Replacing residues in a nanobody against an archaeal RNA-binding protein

The target is an RNA-binding protein, or possibly one domain of it, from a Thermoprotei archaeon. Its sequence is: MRGIRNRNTSREDKYGSNTLIILIKRTWHEPAQVHIGKKGITEELIAEIKRQLKKRRVIKVRILPSCIKVLNMDRREIAKRVAEKCNARLAGVRGYTFVIYKV

The binder is a nanobody of 117 residues, which starts as: QVQLVESGGGLVQPGGSLRLSCAASRSILIAYYVGWYRQAPGKERESVASHRWGRPPEYADSVKGRFTISRDNAKNTVYLQMNSLKPEDTAVYYCTTQYGSRSPPSWGQGTQVTVSS

Predicted structure:
């Protein structure tokens, strides 16, 4: 029976998925590692986010009120484009924070 | 909103070249759209070159192979390289950006390009 013998494959999938899920849940409850202020989304900001992703795999980013006033842009669009520029995936958006992770 | 200032226009003979610059007051790194339009006297403003997020640059048929849009994100500047200029390229050239896909576009005040012998 092939299904019985795939225990190892299921364990590997579980461990990998479970680890990322745990990291994302934990990251949501931590202070944001990066803040986006009135300078907006600069190359310097993207470089800092990439450095943090190398260290942490999963980070939380906060969009400050001063940035929101300046950009006149939907926060979900900001999150998606920041993730794309960082070669990262978007885990979600909660208020004016978002979580991104390295695949 | 972002302020856009065009420069590099002027008087040039047919066959000549010009490079237009558009300096933005804020980062354009994640802008949905950057582009160049032009308007000749008595005519409607028309798209010349555009660059949308995640897509290759697009050009009006009348300028393909002669004009190139580019950018320097570190300088927050968009360029239009215009080669093999023709009298029909004479117009005021405007830079535009749109940050969000549903945000209103921002426009510069324009720079005059005149192609004449």
């Amino acid at each position: 029976m092939r299904g019985i013998r795939n225990r190892n494959t299921s364990r590997e999938d579980k461990y990998g998925s479970n680890t990322l899920i745990i990291l994302i849940k934990r990251t949501w409850h931590e202070p944001a590692q990066v803040h986006i202020g009135k300078k907006g989304i600069t190359e310097e900001l993207i470089a800092e986010i990439k450095r943090q992703l190398k260290k942490r795999r999963v980070i939380k980013v906060r969009i400050l009120p001063s940035c929101i006033k300046v950009l006149n842009m939907d926060r979900r669009e900001i999150a998606k484009r920041v993730a794309e520029k960082c070669n990262a995936r978007l885990a979600g958006v909660r208020g004016y924070t978002f979580v991104i992770y390295k695949v | 909103q972002v302020q856009l200032v065009e420069s590099g226009g002027g008087l040039v003979q047919p066959g000549g070249s010009l490079r237009l610059s558009c300096a933005a007051s804020r980062s354009i790194l994640i802008a949905y759209y950057v582009g160049w339009y032009r308007q000749a006297p008595g005519k409607e403003r028309e798209s010349v070159a555009s660059h949308r997020w995640g897509r290759p640059p697009e050009y009006a048929d009348s300028v393909k192979g002669r004009f190139t849009i580019s950018r320097d994100n570190a300088k927050n500047t968009v360029y239009l390289q215009m080669n093999s200029l023709k009298p029909e390229d004479t117009a005021v050239y405007y830079c535009t950006t749109q940050y969000g896909s549903r945000s209103p576009p921002s426009w510069g005040q324009g720079t005059q390009v005149t192609v004449s012998s």

The site on the target includes a stretch around Ile41, Thr42 and Glu43, a segment from Val70 to Asp74, and a helix presenting Glu77, Arg81, Glu84 and Lys85. The nanobody meets it mainly through its three variable loops, CDR1, CDR2 and CDR3. Numbering runs sequentially along each chain and follows no antibody scheme.

All structures and changes in binding here come from computation, not experiment. Each mutant is made from, and compared with, the incumbent, meaning the best design so far.

The first mutant changes the binder's Leu29 to His and Trp53 to Asp. Leu29, in CDR1, rests against the target's Ile41, Thr42, Glu43 and Lys85. Trp53, in CDR2, lies on target Arg81, Glu84 and Lys85 and hydrogen bonds to Glu84. The pair is expected to lower affinity sharply. No reliable pose emerges, so new contacts cannot be read. Both replacements give up nonpolar surface, and the aspartate may also repel Glu84.

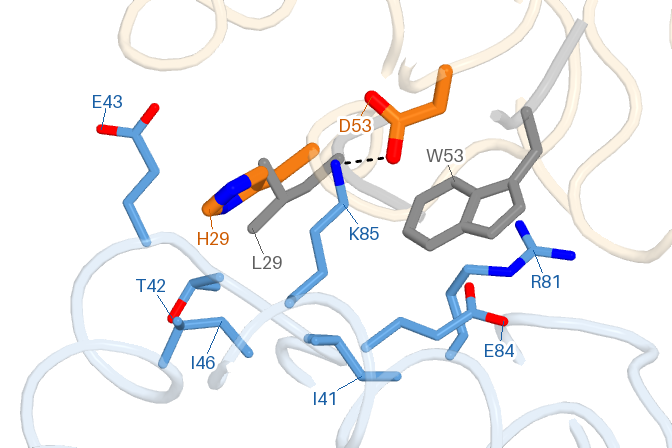
Leu29 to His and Trp53 to Asp near target Ile41, Glu43, Glu84 and Lys85, with old side chains gray, new ones orange and target residues blue. These views use one predicted model apiece and draw its polar contacts as dashes; the text follows the consensus of the predictions, so the two can differ.

Next come Ile30 to Phe and Trp53 to Phe. The binder's Ile30 sits against target Ile41, Met73 and Arg81, and its backbone hydrogen bonds to Arg81, which Trp53 also covers. This mutant underperforms the incumbent by a wide predicted margin, and its placement is uncertain. Phenylalanine may be too bulky at 30, and it lacks the ring NH that Trp53 can offer target Glu84.

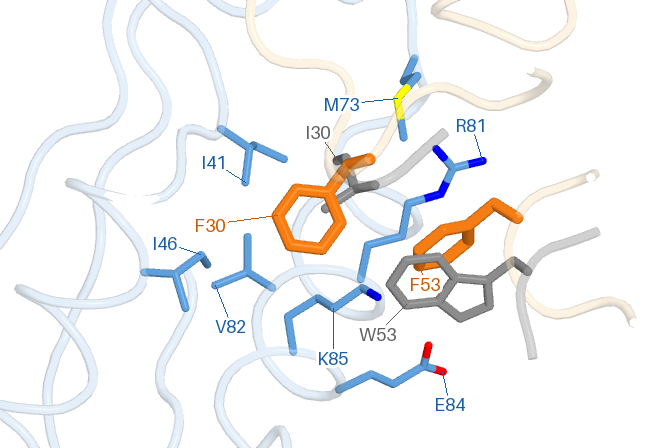
Ile30 to Phe and Trp53 to Phe beside target Ile41, Met73, Arg81 and Glu84.

The binder's Tyr32 leans on target Arg81, while Ser103, in CDR3, hydrogen bonds to the backbone of target Asn72. Given Tyr32 to Arg and Ser103 to Leu, the mutant is expected to fall far short of the incumbent. The complex cannot be modelled with confidence. Two arginines facing each other would plausibly repel, though the leucine may share the blame.

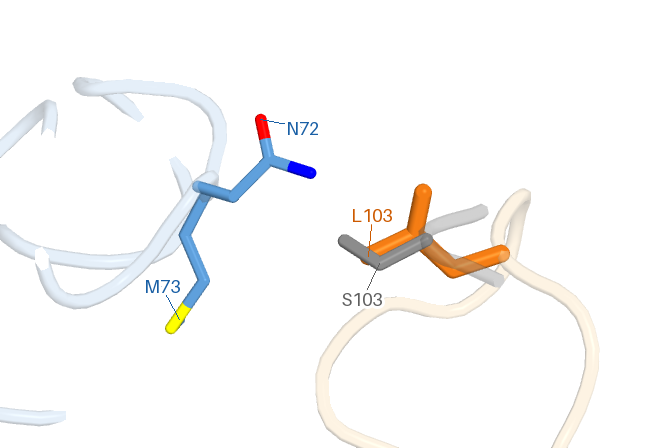
Ser103 to Leu next to target Asn72 and Met73.

Another mutant combines Gly54 to Ser, at a CDR2 position with no lasting target contact, and Ser103 to Gly, which removes the hydroxyl beside target Asn72. Together they are expected to leave affinity about intact, and the incumbent stays. Ser54 just grazes target Glu84, and Gly103 grazes Asn72. The serine's hydrogen bond therefore seems dispensable, unless the replacements offset each other.

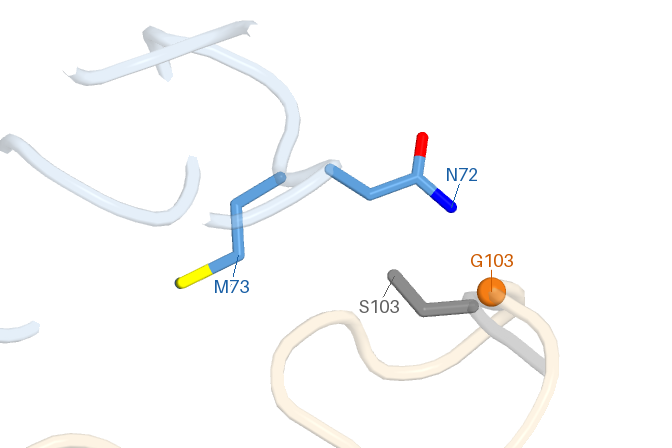
Ser103 to Gly beside target Asn72 and Met73.

In CDR3, Gly100 to Arg is paired with Ser101 to Tyr. Gly100 only brushes target Met73, Glu77 and Arg81, whereas Ser101 hydrogen bonds to Glu77 through both backbone and side chain. The binder bearing these is predicted to perform much worse than the incumbent. It has no dependable pose, perhaps because two large side chains cannot fit where the loop runs so close to the target.

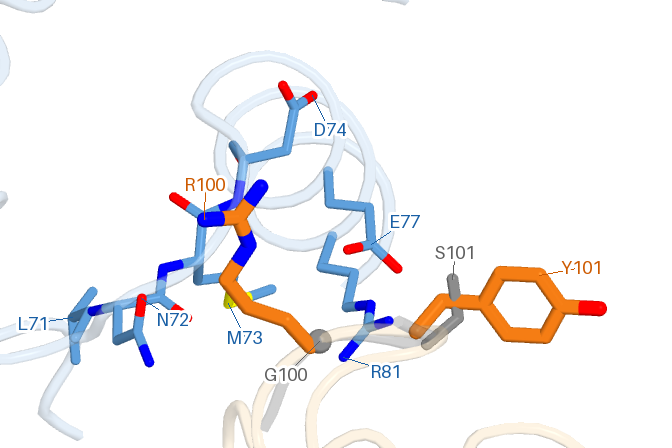
Gly100 to Arg and Ser101 to Tyr, laid onto the incumbent's pose near target Met73, Glu77 and Arg81.

The binder's Ser27 hydrogen bonds to the backbone of target Ile41 and touches Thr42. Given Ser27 to Thr, the mutant is expected to fall short of the incumbent, and its position on the target is unresolved. Threonine keeps the hydroxyl, so its extra methyl group may crowd the target or turn that hydroxyl away.

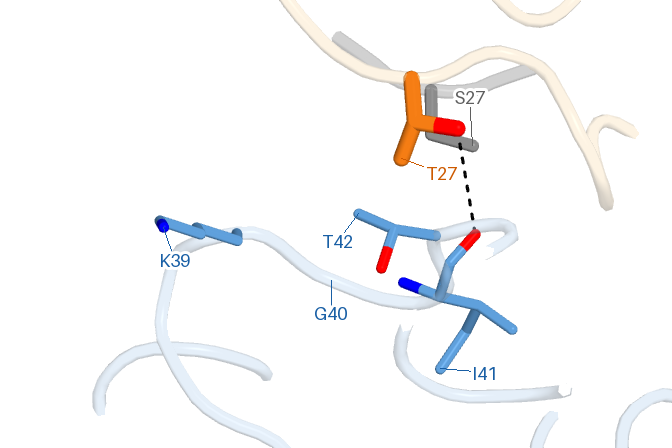
Ser27 to Thr near target Gly40, Ile41 and Thr42.

Tyr32 to Pro and Ser101 to Arg alter the binder's contacts with target Arg81 and Glu77, respectively. They are expected to lower affinity greatly, and no convincing pose results. Proline could distort CDR1. Arginine complements Glu77 in charge, but it may be too long to reproduce the serine's close hydrogen bond.

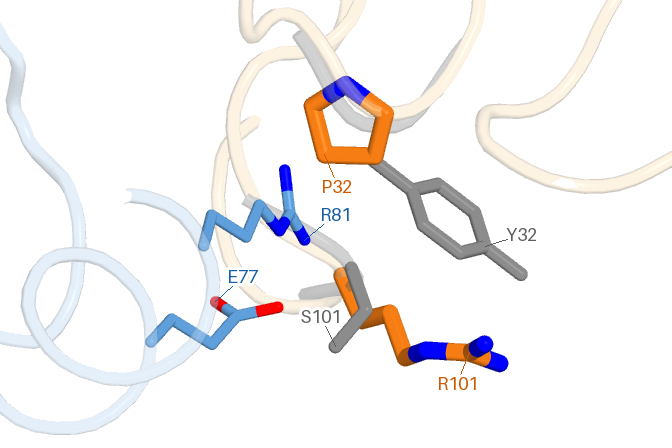
Tyr32 to Pro and Ser101 to Arg, overlaid on the incumbent's pose with target Glu77 and Arg81.

Pro104 to Tyr replaces a CDR3 residue that scarcely reaches target Asn72. This binder underperforms the incumbent in the prediction, with no trustworthy placement. So slight a contact does not explain the loss; the proline may instead help hold the loop's shape.

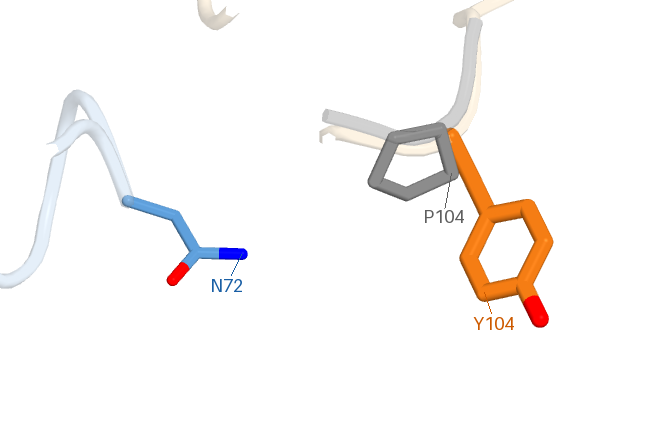
Pro104 to Tyr beside target Asn72.

Ile30 to Met alone changes the binder side chain lying among target Ile41, Met73 and Arg81. The mutant is expected to fall well short of the incumbent, and its pose is uncertain. Methionine is also hydrophobic and similar in volume, which suggests that isoleucine's compact, branched shape is what suits this spot.

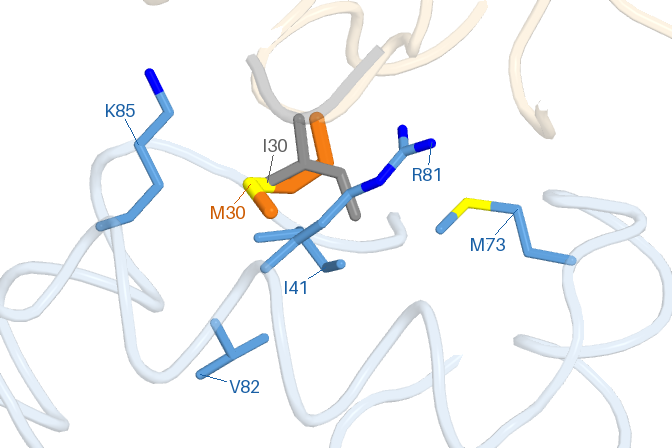
Ile30 to Met among target Ile41, Met73 and Arg81.

Ile30 to Phe returns at that same spot, now with Ala31 to Gly, where the alanine lightly touches target Arg81. The combination is expected to reduce affinity severely, and it yields no reliable complex. The ring may again be a poor fit, and glycine could loosen the loop.

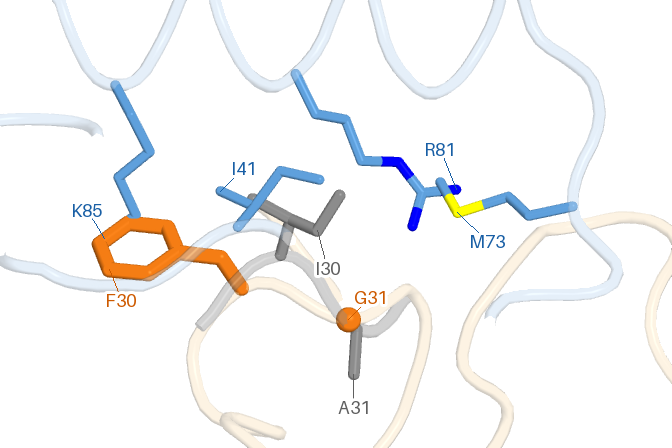
Ile30 to Phe and Ala31 to Gly, placed on the incumbent's pose near target Ile41, Met73 and Arg81.

The next replacements are Tyr99 to Phe and Ser103 to His, both in CDR3. Tyr99 lies against target Leu71 and hydrogen bonds through its backbone to Arg81, while Ser103 bonds to the backbone of Asn72. The binder bearing them outperforms the incumbent in predicted binding and takes its place. Phe99 keeps the backbone bond and now rests on target Asn72, and His103 lies against Asn72 and Met73. Two unchanged binder residues also gain partners: Gly100 forms a backbone-to-backbone hydrogen bond with target Asn72, and Arg102 a salt bridge with Asp74. The loop appears to seat more closely, though neither replacement can be credited alone.

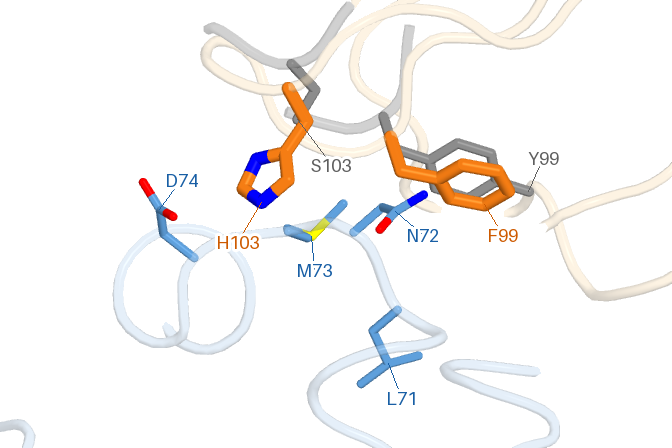
Tyr99 to Phe and Ser103 to His along target Leu71, Asn72, Met73 and Asp74.

In this new incumbent, Ala31 grazes target Met73 and Arg81, and Tyr32 still leans on Arg81. Given Ala31 to Ser and Tyr32 to Ile, the mutant is expected to bind far less well. It has no clear pose. Isoleucine offers the arginine neither an aromatic face nor an opposite charge, which may matter, but the serine's part is unknown.

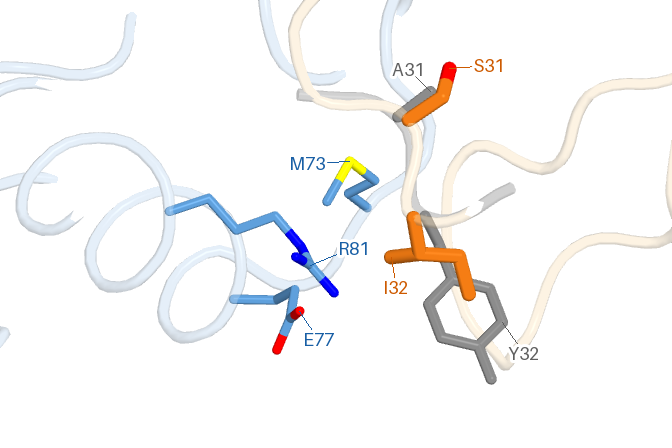
Ala31 to Ser and Tyr32 to Ile near target Met73, Glu77 and Arg81.

Ile30 to Arg and Ser101 to Arg change the binder residues that meet target Ile41, Met73 and Arg81, and target Glu77, respectively. They are expected to lower affinity steeply, and the placement is unreliable. Arg30 would bring a positive charge into a largely nonpolar spot beside Arg81, a likely penalty on top of any crowding at 101.

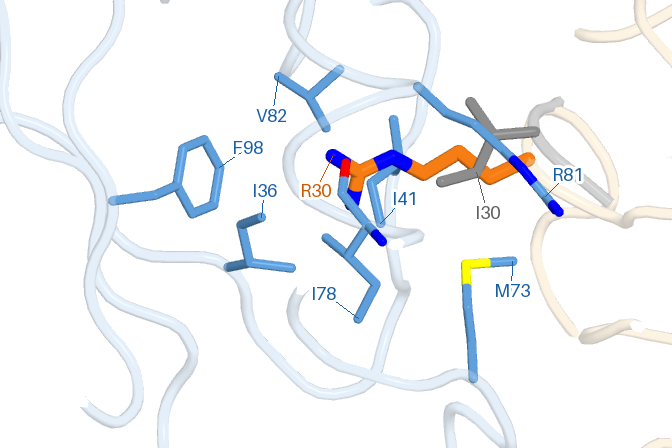
Ile30 to Arg, laid onto the incumbent's pose among target Ile41, Met73, Ile78 and Arg81.

Leu29 to Pro comes with Phe99 to Tyr, which restores the starting residue. Leu29 spans target Ile41 to Glu43 and Lys85, and Phe99 touches Asn72 and bonds to Arg81. This binder is predicted to underperform the incumbent badly, with no well-defined pose. Proline probably gives up the leucine's reach and strains CDR1, and the restored tyrosine may also cost something.

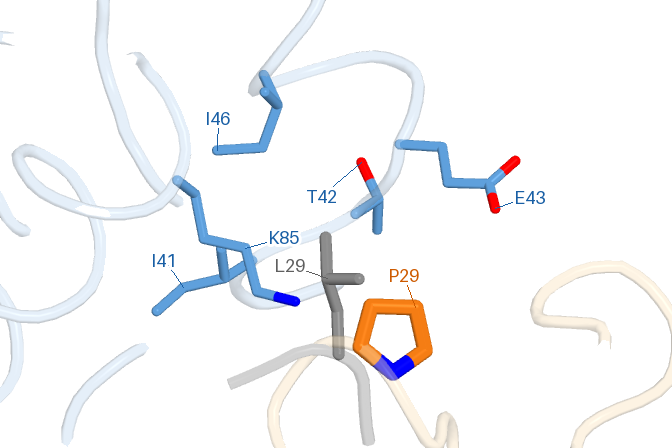
Leu29 to Pro beside target Ile41, Thr42, Glu43 and Lys85.

The binder's Tyr33 has no persistent target contact, and Ser101 holds target Glu77. Given Tyr33 to Leu and Ser101 to Thr, the mutant is expected to surpass the incumbent, and both replacements are carried forward. Leu33 likewise stays clear of the target, and Thr101 keeps the serine's hydrogen bonds. These contacts do not explain the gain, but they suggest that a small hydroxyl side chain suits Glu77.

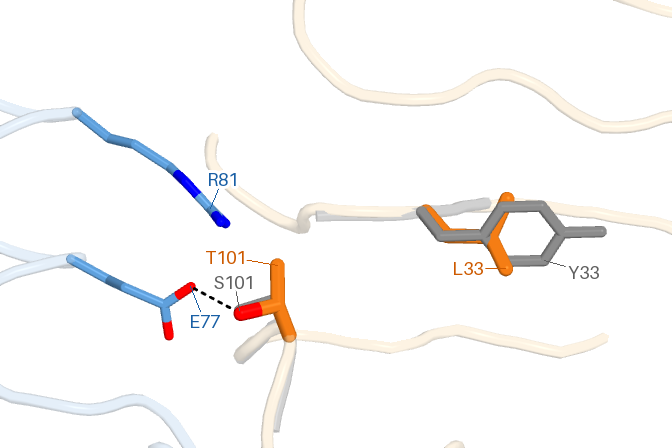
Tyr33 to Leu and Ser101 to Thr, with target Glu77 and Arg81.

Phe99 to Leu and His103 to Arg follow. The binder's Phe99 now lies on target Met73 and keeps its backbone bond to Arg81, while His103 covers Asn72 and Met73. The pair is expected to lower affinity substantially, and no credible pose is found. Losing both rings may undo the fit of CDR3 against this segment.

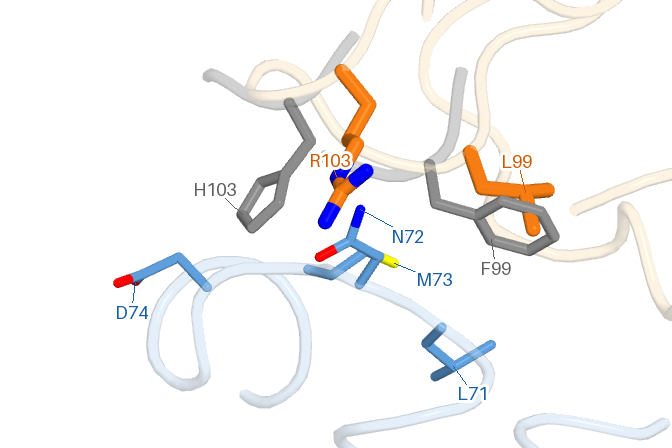
Phe99 to Leu and His103 to Arg along target Leu71, Asn72, Met73 and Asp74.

Tyr32 to Glu replaces a binder residue that by now only skims target Arg81. The mutant outperforms the incumbent in predicted binding and succeeds it. Glu32 forms a salt bridge with Arg81, although Phe99 loses its contact with target Met73 and its backbone bond to Arg81. As this is the only replacement, the charge pair is the likely source of the gain, consistent with the poor showing of mutants carrying Arg, Pro or Ile here.

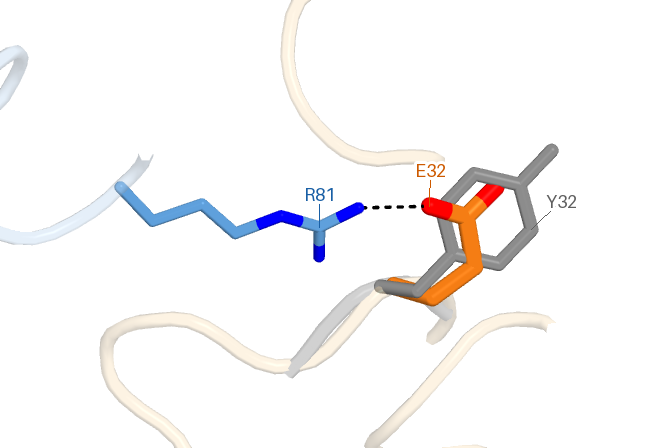
Tyr32 to Glu facing target Arg81.

The binder's Arg26, in CDR1, rests on target Val70 and hydrogen bonds to its backbone. Given Arg26 to His, the mutant is expected to roughly equal the incumbent, so the arginine stays. His26 lacks the hydrogen bond but touches target Lys39 as well as Val70, and Phe99 regains Met73. The losses and gains may simply balance.

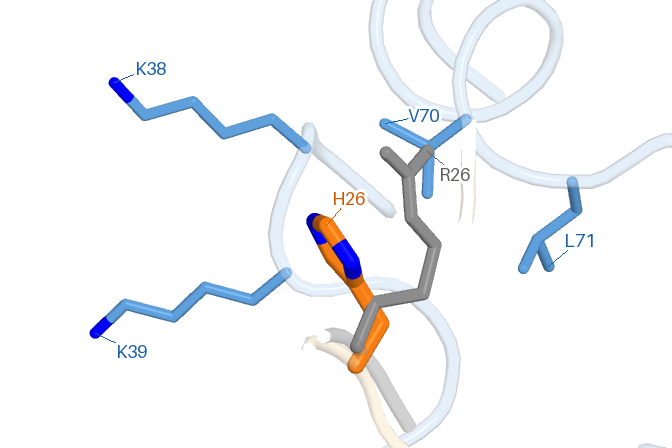
Arg26 to His near target Lys39 and Val70.

Leu29 to Tyr alone changes the binder side chain set against target Ile41, Thr42, Glu43 and Lys85. It is expected to lower affinity drastically, and no firm pose remains. The larger ring probably does not fit. Taken with the His and Pro mutants, this suggests a space well matched to leucine.

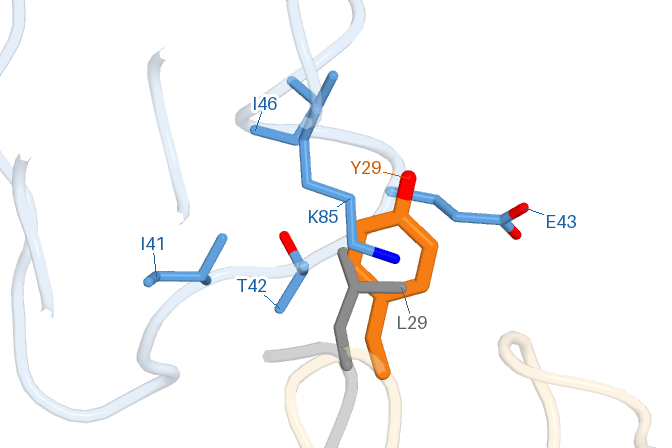
Leu29 to Tyr among target Ile41, Thr42, Glu43 and Lys85.

The best design overall carries Tyr32 to Glu, Tyr33 to Leu, Tyr99 to Phe, Ser101 to Thr and Ser103 to His. It is predicted to bind far better than the starting nanobody, with a confidently modelled interface. Its sequence is: QVQLVESGGGLVQPGGSLRLSCAASRSILIAELVGWYRQAPGKERESVASHRWGRPPEYADSVKGRFTISRDNAKNTVYLQMNSLKPEDTAVYYCTTQFGTRHPPSWGQGTQVTVSS

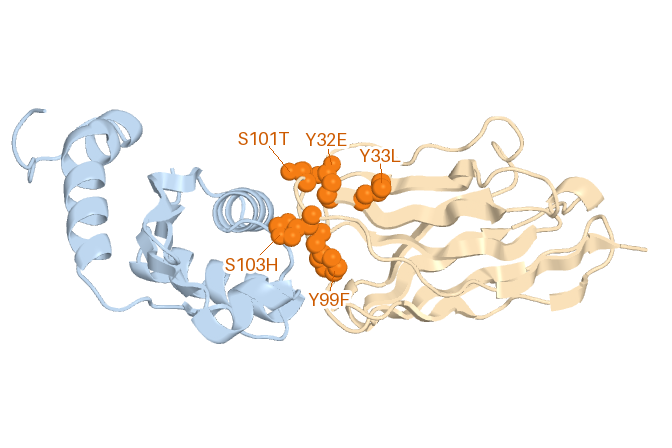
The final complex, with the target pale blue, the binder pale orange and side chains that differ from the start as orange spheres.

For this target, the predictions favor a closely fitted CDR1, with the binder's Ser27 at the backbone of target Ile41 and the aliphatic Leu29 and Ile30 against the surface around Ile41 and Met73. Glutamate at binder position 32 complements target Arg81, and Trp53 covers Arg81, Glu84 and Lys85, though it was never replaced alone. Binder position 26 accepts either arginine or histidine against target Val70.

In CDR3, they favor Phe99 and His103 together against target Asn72 and Met73, with Gly100 bonding to the Asn72 backbone. A small hydroxyl residue at binder position 101 meets target Glu77, and Arg102 pairs with target Asp74.

The single replacements argue against threonine at binder position 27, tyrosine at 29 or 104, and methionine at 30. Less certainly, since these came in pairs, the predictions also disfavor proline in CDR1, an aromatic ring at 30, large side chains at 100 and 101, and positive charge facing the target's Arg81.